A minibinder against an inosine/xanthosine triphosphatase

An arginine projected from one of the helices at this site, offering a positive charge and a flat guanidinium group to any partner. The target was an inosine/xanthosine triphosphatase from Acholeplasmataceae, and the binder was a 77-residue miniprotein. Everything said here about structures and binding came from computation, not measurement.

Target sequence: MRKKIYIASINPTKVNAVQTVFANDEVKSLKIKTEVNGQPLNDLETIKGAYLRATKLPMDSIRIGLEAGVKVIGEKVFLINWGILIDENNKVYLAGGTIIPLPSNFKQDLYENNIELADIMDNFLEEEDIRSKQGAIGVFTNDMVKREDIFIHIVKLLYGEYLANNYVDINDILTER

Starting binder: MDVDLSDFDSLEELFNYLLENYEYETGTDFDDIEPYYVFDVGGGHLVMSKEDGKYKAHFLSDDPSEEQYNISFPNDR

That arginine, the target's Arg147, formed salt bridges with the binder's Asp31, Asp32 and Glu51. The binder's strands covered the target's Ile10 and Pro12, and a later loop ran beside the target's Lys28 and Ser29. Each design was built on and compared with the best so far, called the template. Swapped residues were always the binder's, and their partners the target's.

1. Introduced together, phenylalanine in place of Ile33, glutamate in place of Lys56, alanine in place of Pro64 and arginine in place of Gln68 were a large setback for predicted binding. Phe33 touched more of the target, but Glu56 gave up the salt bridge to Glu148, Ala64 lost a backbone hydrogen bond to Lys28, and Arg68 found no lasting partner. The blame could not be apportioned.

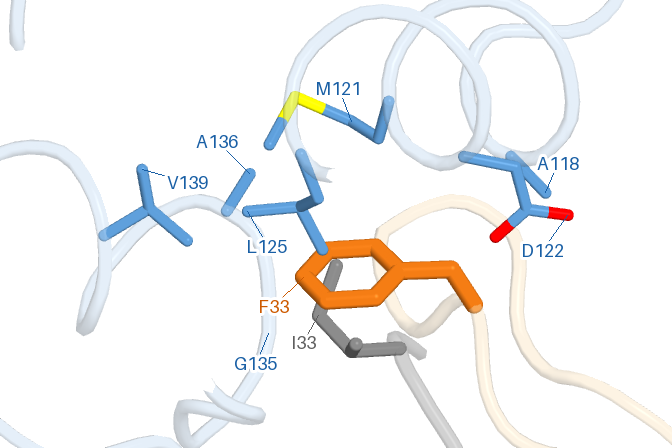
Phenylalanine in place of Ile33 near the target's Met121, Leu125 and Val139, with the old side chain gray, the new one orange and target residues blue. Dashes in these pictures mark polar contacts in a single prediction; the discussion ignores those that don't recur across predictions.

2. With tyrosine in place of His58, predicted binding moved upward. The new ring kept histidine's hydrogen bond to the Ile10 backbone and its contacts with Pro12 and Val15, while also resting against Ile10 and hydrogen bonding to Ser29. A longer aromatic side chain with a hydroxyl tip apparently suited this nonpolar patch and its polar rim. This design became the template.

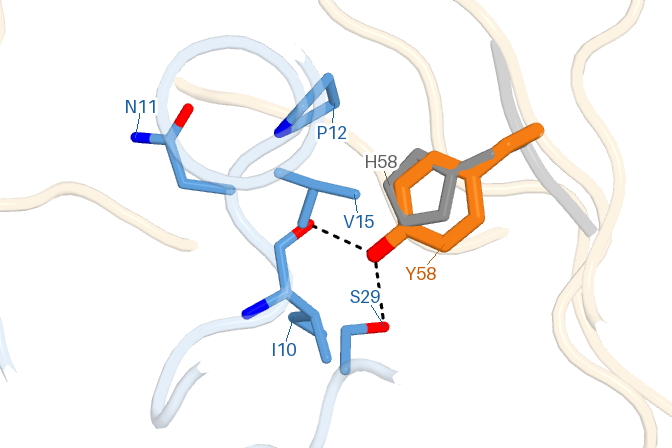
Tyrosine in place of His58, with the target's Ile10, Pro12, Val15 and Ser29.

3. Tyrosine in place of both Phe30 and Gln68 was evaluated, and the prediction was strongly unfavorable. Tyr30 left the nonpolar patch around Ala68, Val70 and Leu117 and hydrogen bonded to the Gly38 backbone. Tyr68 turned from Lys28 and Ser29 toward Val15, Gln19 and Val27, and the binder's Tyr58 also lost Ser29. Either relocation could have been costly.

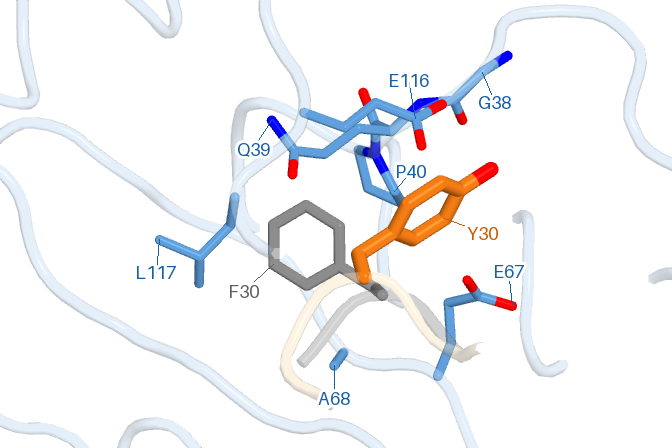
Tyrosine in place of Phe30, with the target's Gly38, Gln39, Pro40, Ala68 and Glu116.

4. Phenylalanine in place of Tyr36, tryptophan in place of Glu66, arginine in place of Glu67 and tyrosine in place of Gln68 set predicted binding far back. Phe36 kept the old contacts, but the loop lost its hydrogen bonds to Lys28 and Ser29 and its salt bridge to Arg2. These bulky residues may have fitted poorly along the target's strand.

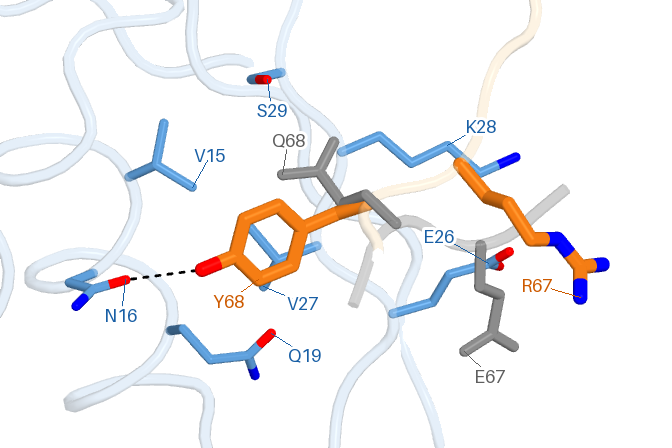
Tyrosine in place of Gln68 and arginine in place of Glu67, with the target's Val15, Glu26, Lys28 and Ser29.

5. For leucine in place of Phe30, tyrosine in place of Glu51, glutamine in place of Lys56 and tryptophan in place of Gln68, the predicted direction was steeply downward. Leu30 covered less surface than phenylalanine, and the salt bridges from position 51 to Arg147 and from 56 to Glu148 disappeared. Trp68, like tyrosine before it, abandoned Ser29 for Val15.

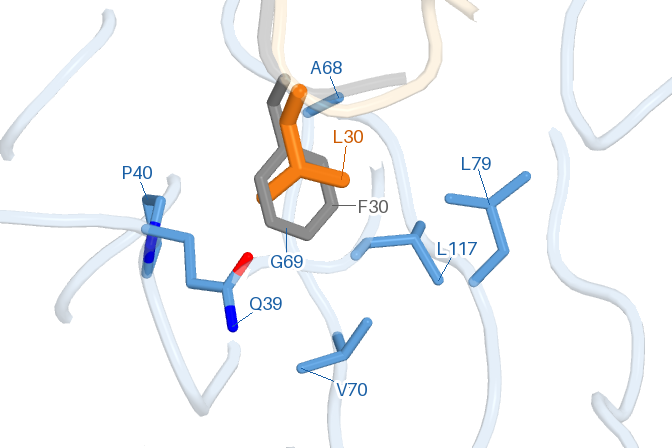
Leucine in place of Phe30, with the target's Gln39, Ala68, Val70 and Leu117.

6. The computed verdict on glutamine in place of Glu34, isoleucine in place of Leu60, asparagine in place of Glu67 and serine in place of Asn70 was unfavorable. Gln34 gained a hydrogen bond to Ser132, and Ile60 settled against Ile10. These gains seemingly did not repay losses that included the Arg2 salt bridge at position 67 and the Gln19 hydrogen bond at 70.

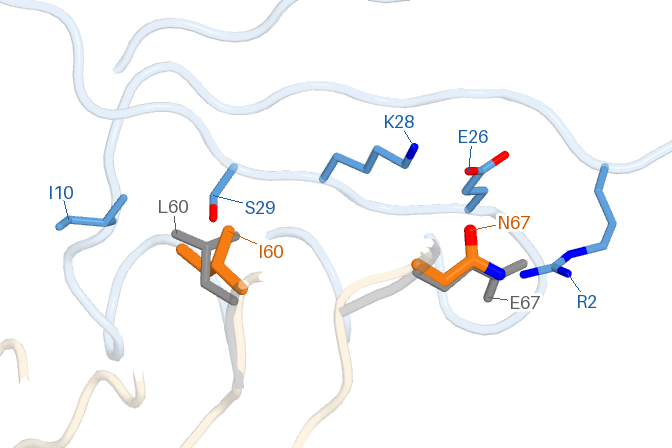
Asparagine in place of Glu67 and isoleucine in place of Leu60, with the target's Arg2, Ile10 and Glu26.

7. Introduced alone, arginine in place of Lys56 was neutral for predicted binding. It preserved the salt bridge to Glu148 and the contacts with Pro12 and Asn16, so one long cation appeared to serve as well as another. The binder's Lys54 also reached Glu148, without evident benefit, and the template stayed as it was.

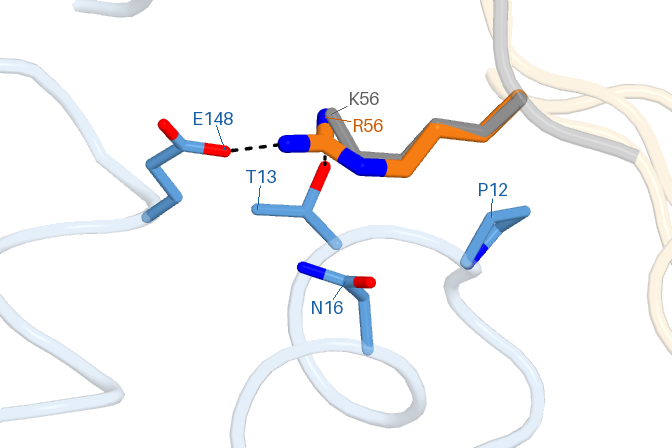
Arginine in place of Lys56, with the target's Pro12, Asn16 and Glu148.

8. With phenylalanine in place of Tyr36 and tyrosine in place of Ser72, predicted binding held about level. Phe36 lay against Ile10, Asn11 and Pro12 as tyrosine had, suggesting that the hydroxyl was dispensable. Position 72 engaged the target neither before nor after. Neither swap was kept.

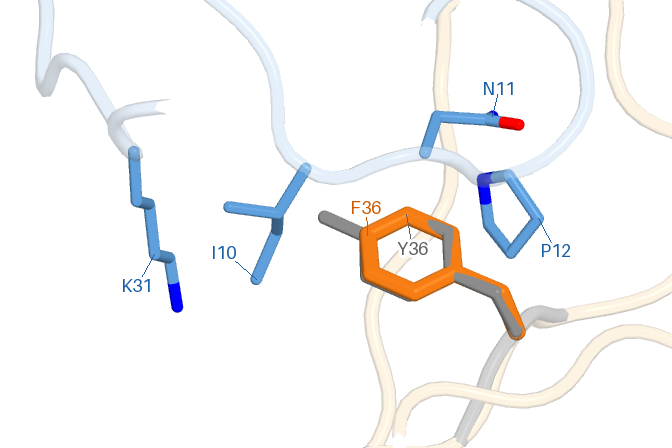
Phenylalanine in place of Tyr36, with the target's Ile10, Asn11 and Pro12.

9. Tyrosine in place of Asp29 with leucine in place of Glu67 drew a strongly unfavorable prediction. Tyr29 reached Ala68 and Phe151 but surrendered aspartate's hydrogen bond to Asn11 and salt bridge to Lys14, while Leu67 could not pair with Arg2. New nonpolar contact was probably a poor substitute for carboxylates facing basic residues, although the two losses were not separated.

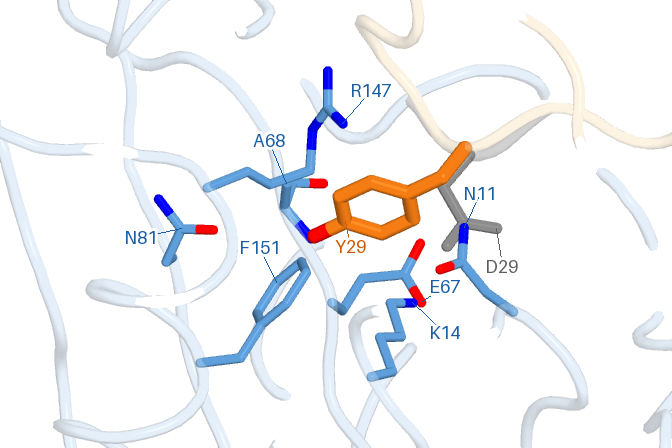
Tyrosine in place of Asp29, with the target's Asn11, Lys14, Ala68 and Phe151.

10. Together, serine in place of Asp32 and leucine in place of Lys56 were an improvement for predicted binding. Ser32 stayed against Arg147 without the salt bridge, perhaps easing the crowding of acids there. Leu56 kept contact with Pro12 and Asn16, while the binder's Lys54 took over Glu148. Neither swap could be credited alone, and both entered the template.

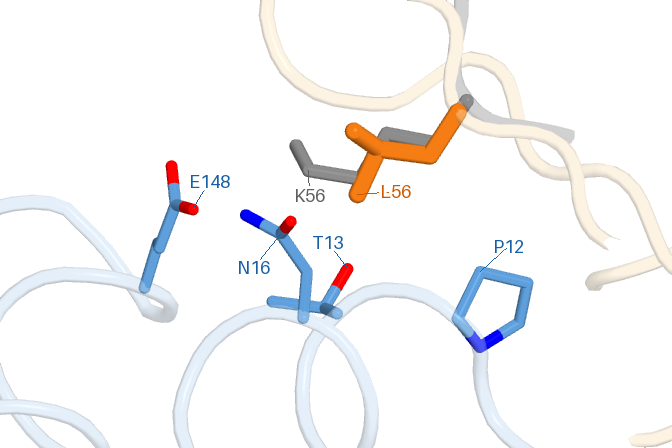
Leucine in place of Lys56, with the target's Pro12, Asn16 and Glu148.

11. With threonine in place of Gln68, predicted binding moved downward. Glutamine had stretched along Val27, Lys28 and Ser29, hydrogen bonding to the last, whereas threonine only bonded to the Val27 backbone. The binder's Glu66 also lost its backbone hydrogen bond to Lys28. The short, branched side chain probably supported this loop less well.

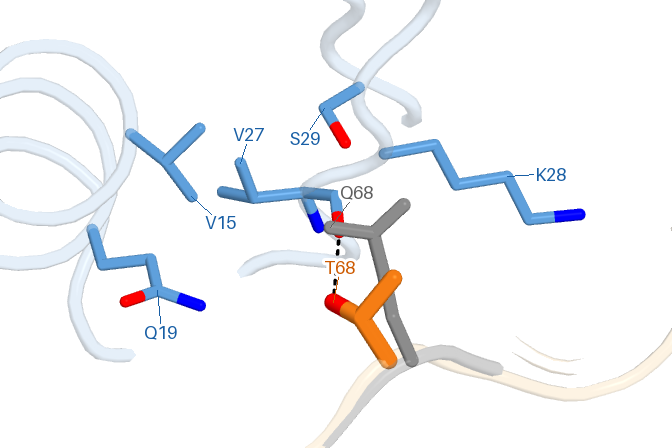
Threonine in place of Gln68, with the target's Val27, Lys28 and Ser29.

12. Glutamine in place of Glu51 and asparagine in place of Gln68 were evaluated together, and the computed call was unfavorable. Gln51 exchanged the Arg147 salt bridge for contact with Gln134. Asn68 kept the hydrogen bonds to Ser29, yet the binder's Glu66 again let go of Lys28. The missing charge, the shorter side chain or both could have been responsible.

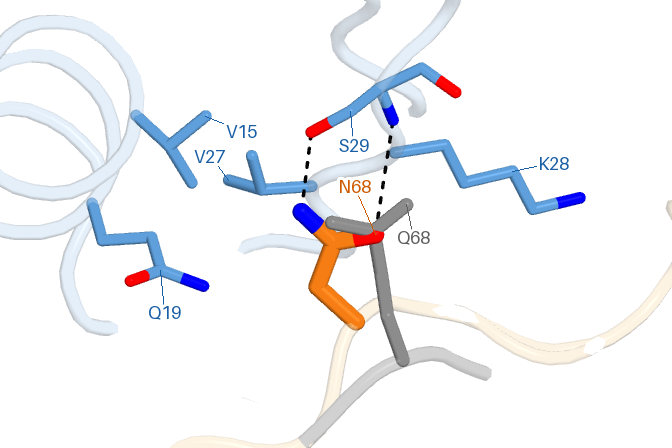
Asparagine in place of Gln68, with the target's Val27, Lys28 and Ser29.

13. Glutamate in place of Asp52 was a neutral change for predicted binding. Aspartate had sat near the like charge of Asp143, while the longer glutamate reached Gln134, Lys146 and the Arg147 backbone. The contacts did not explain why this brought no gain, and the template kept aspartate.

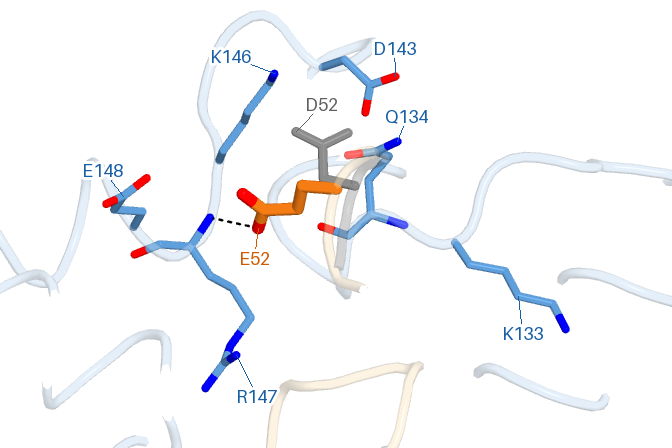
Glutamate in place of Asp52, with the target's Gln134, Asp143, Lys146 and Arg147.

14. For phenylalanine in place of Gly27, arginine in place of Thr28, tyrosine in place of Phe30 and leucine in place of Gln68, the predicted direction was upward. Previously idle positions joined the interface: Phe27 lay against Lys31, and Arg28 formed salt bridges with Asp119 and Asp122. Tyr30 hydrogen bonded to the backbone of Gly38, Gln39 and Ala118. Leu68 lost Ser29 but still covered Val27 and Lys28. Since Tyr30 had also appeared in design 3, its value likely depended on its companions. All four swaps entered the template.

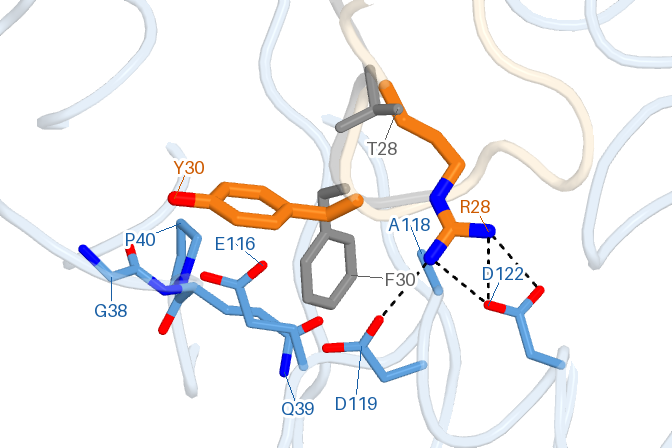
Tyrosine in place of Phe30 and arginine in place of Thr28, with the target's Gly38, Gln39, Asp119 and Asp122.

15. The prediction for threonine in place of Asp31, aspartate in place of Glu34, serine in place of Val47 and glutamate in place of Asp52 was unfavorable. Thr31 forfeited the Arg147 salt bridge, Asp34 fell short of Ser132, and Glu52 remained near Asp143. Ser47 hydrogen bonded to the Ile10 backbone, while the binder's Tyr58 lost its bonds to Ile10 and Ser29. No single cause stood out.

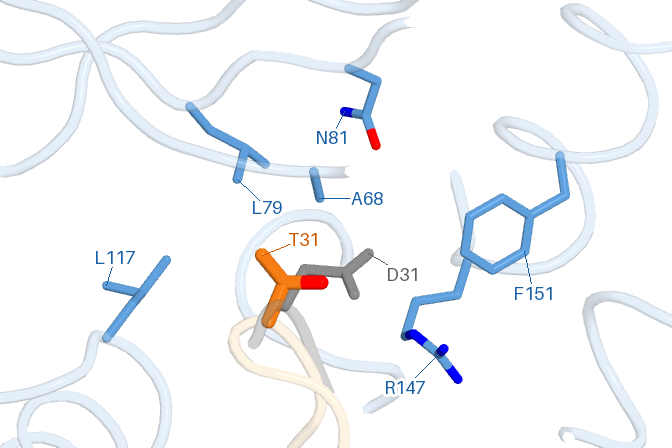
Threonine in place of Asp31, with the target's Ala68, Leu79 and Arg147.

16. Arginine in place of Asp29, methionine in place of Tyr30, valine in place of Ile33 and aspartate in place of Glu34 were a large setback for predicted binding. The model could not place this binder reliably, so its contacts were unknown. Reversing a charge that had faced Lys14 and Arg147 was one plausible cause.

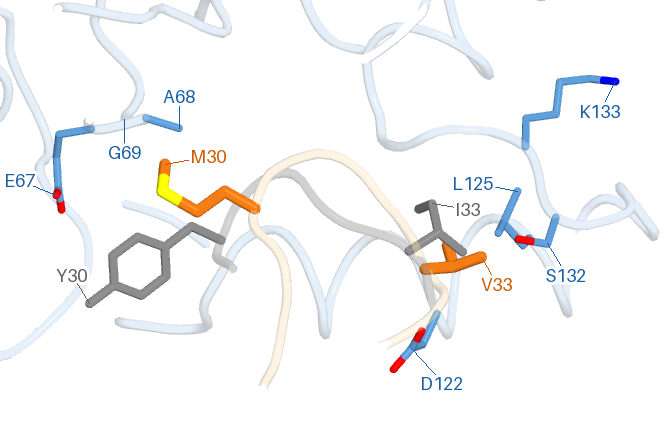
Methionine in place of Tyr30 and valine in place of Ile33, laid onto the template's pose near the target's Ala68, Gly69 and Leu125.

17. With isoleucine in place of Phe27, phenylalanine in place of Tyr30, isoleucine in place of Tyr36 and asparagine in place of Glu66, predicted binding fell sharply. Both isoleucines kept their partners, though with less surface than the rings had offered. Phe30 returned to the nonpolar patch, giving up the hydrogen bonds to Gly38 and Gln39. Asn66 lost its bond to Lys28, and the binder's Glu67 parted from Arg2. Several losses may have added up.

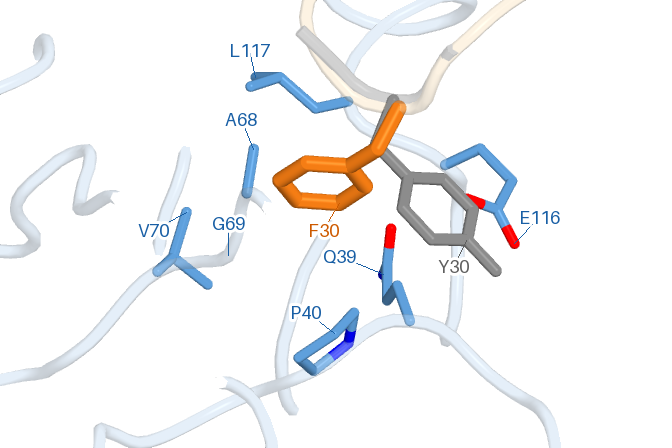
Phenylalanine in place of Tyr30, with the target's Gln39, Ala68, Val70 and Leu117.

Design 14 was the best overall, with far better predicted binding than the starting binder. It carried Phe27, Arg28, Tyr30, Ser32, Leu56, Tyr58 and Leu68, and its interface was modelled with confidence.

Final binder: MDVDLSDFDSLEELFNYLLENYEYETFRDYDSIEPYYVFDVGGGHLVMSKEDGKYLAYFLSDDPSEELYNISFPNDR

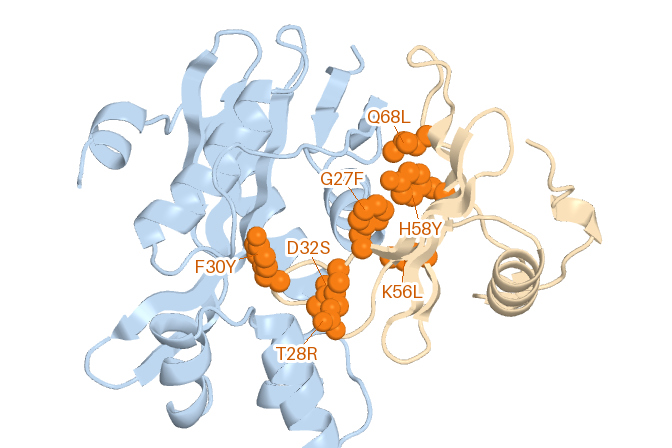
The final complex, with the target pale blue, the binder pale orange and the side chains that differ from the start shown as orange spheres.

Against this target, the predictions favored binder acids at 29, 31 and 51, facing the target's Lys14 and Arg147, and at 67, facing its Arg2. Binder position 32 did not need a charge. Around the target's Pro12, they favored an aromatic ring at 36, leucine at 56 with Lys54 covering the target's Glu148, and tyrosine at 58, the only gain traced to a single swap. Phenylalanine at 27, arginine at 28 toward the target's Asp119 and Asp122, tyrosine at 30 and leucine at 68 were favored as a set, with Ile33 retained against the target's Met121 and Leu125.

The predictions disfavored threonine at binder position 68. On the weaker evidence of combined swaps, they also disfavored aromatic residues, arginine or asparagine there, nonaromatic residues at 30, removal of the paired acids, and changes that loosened the binder's 64–68 loop from the target's Lys28.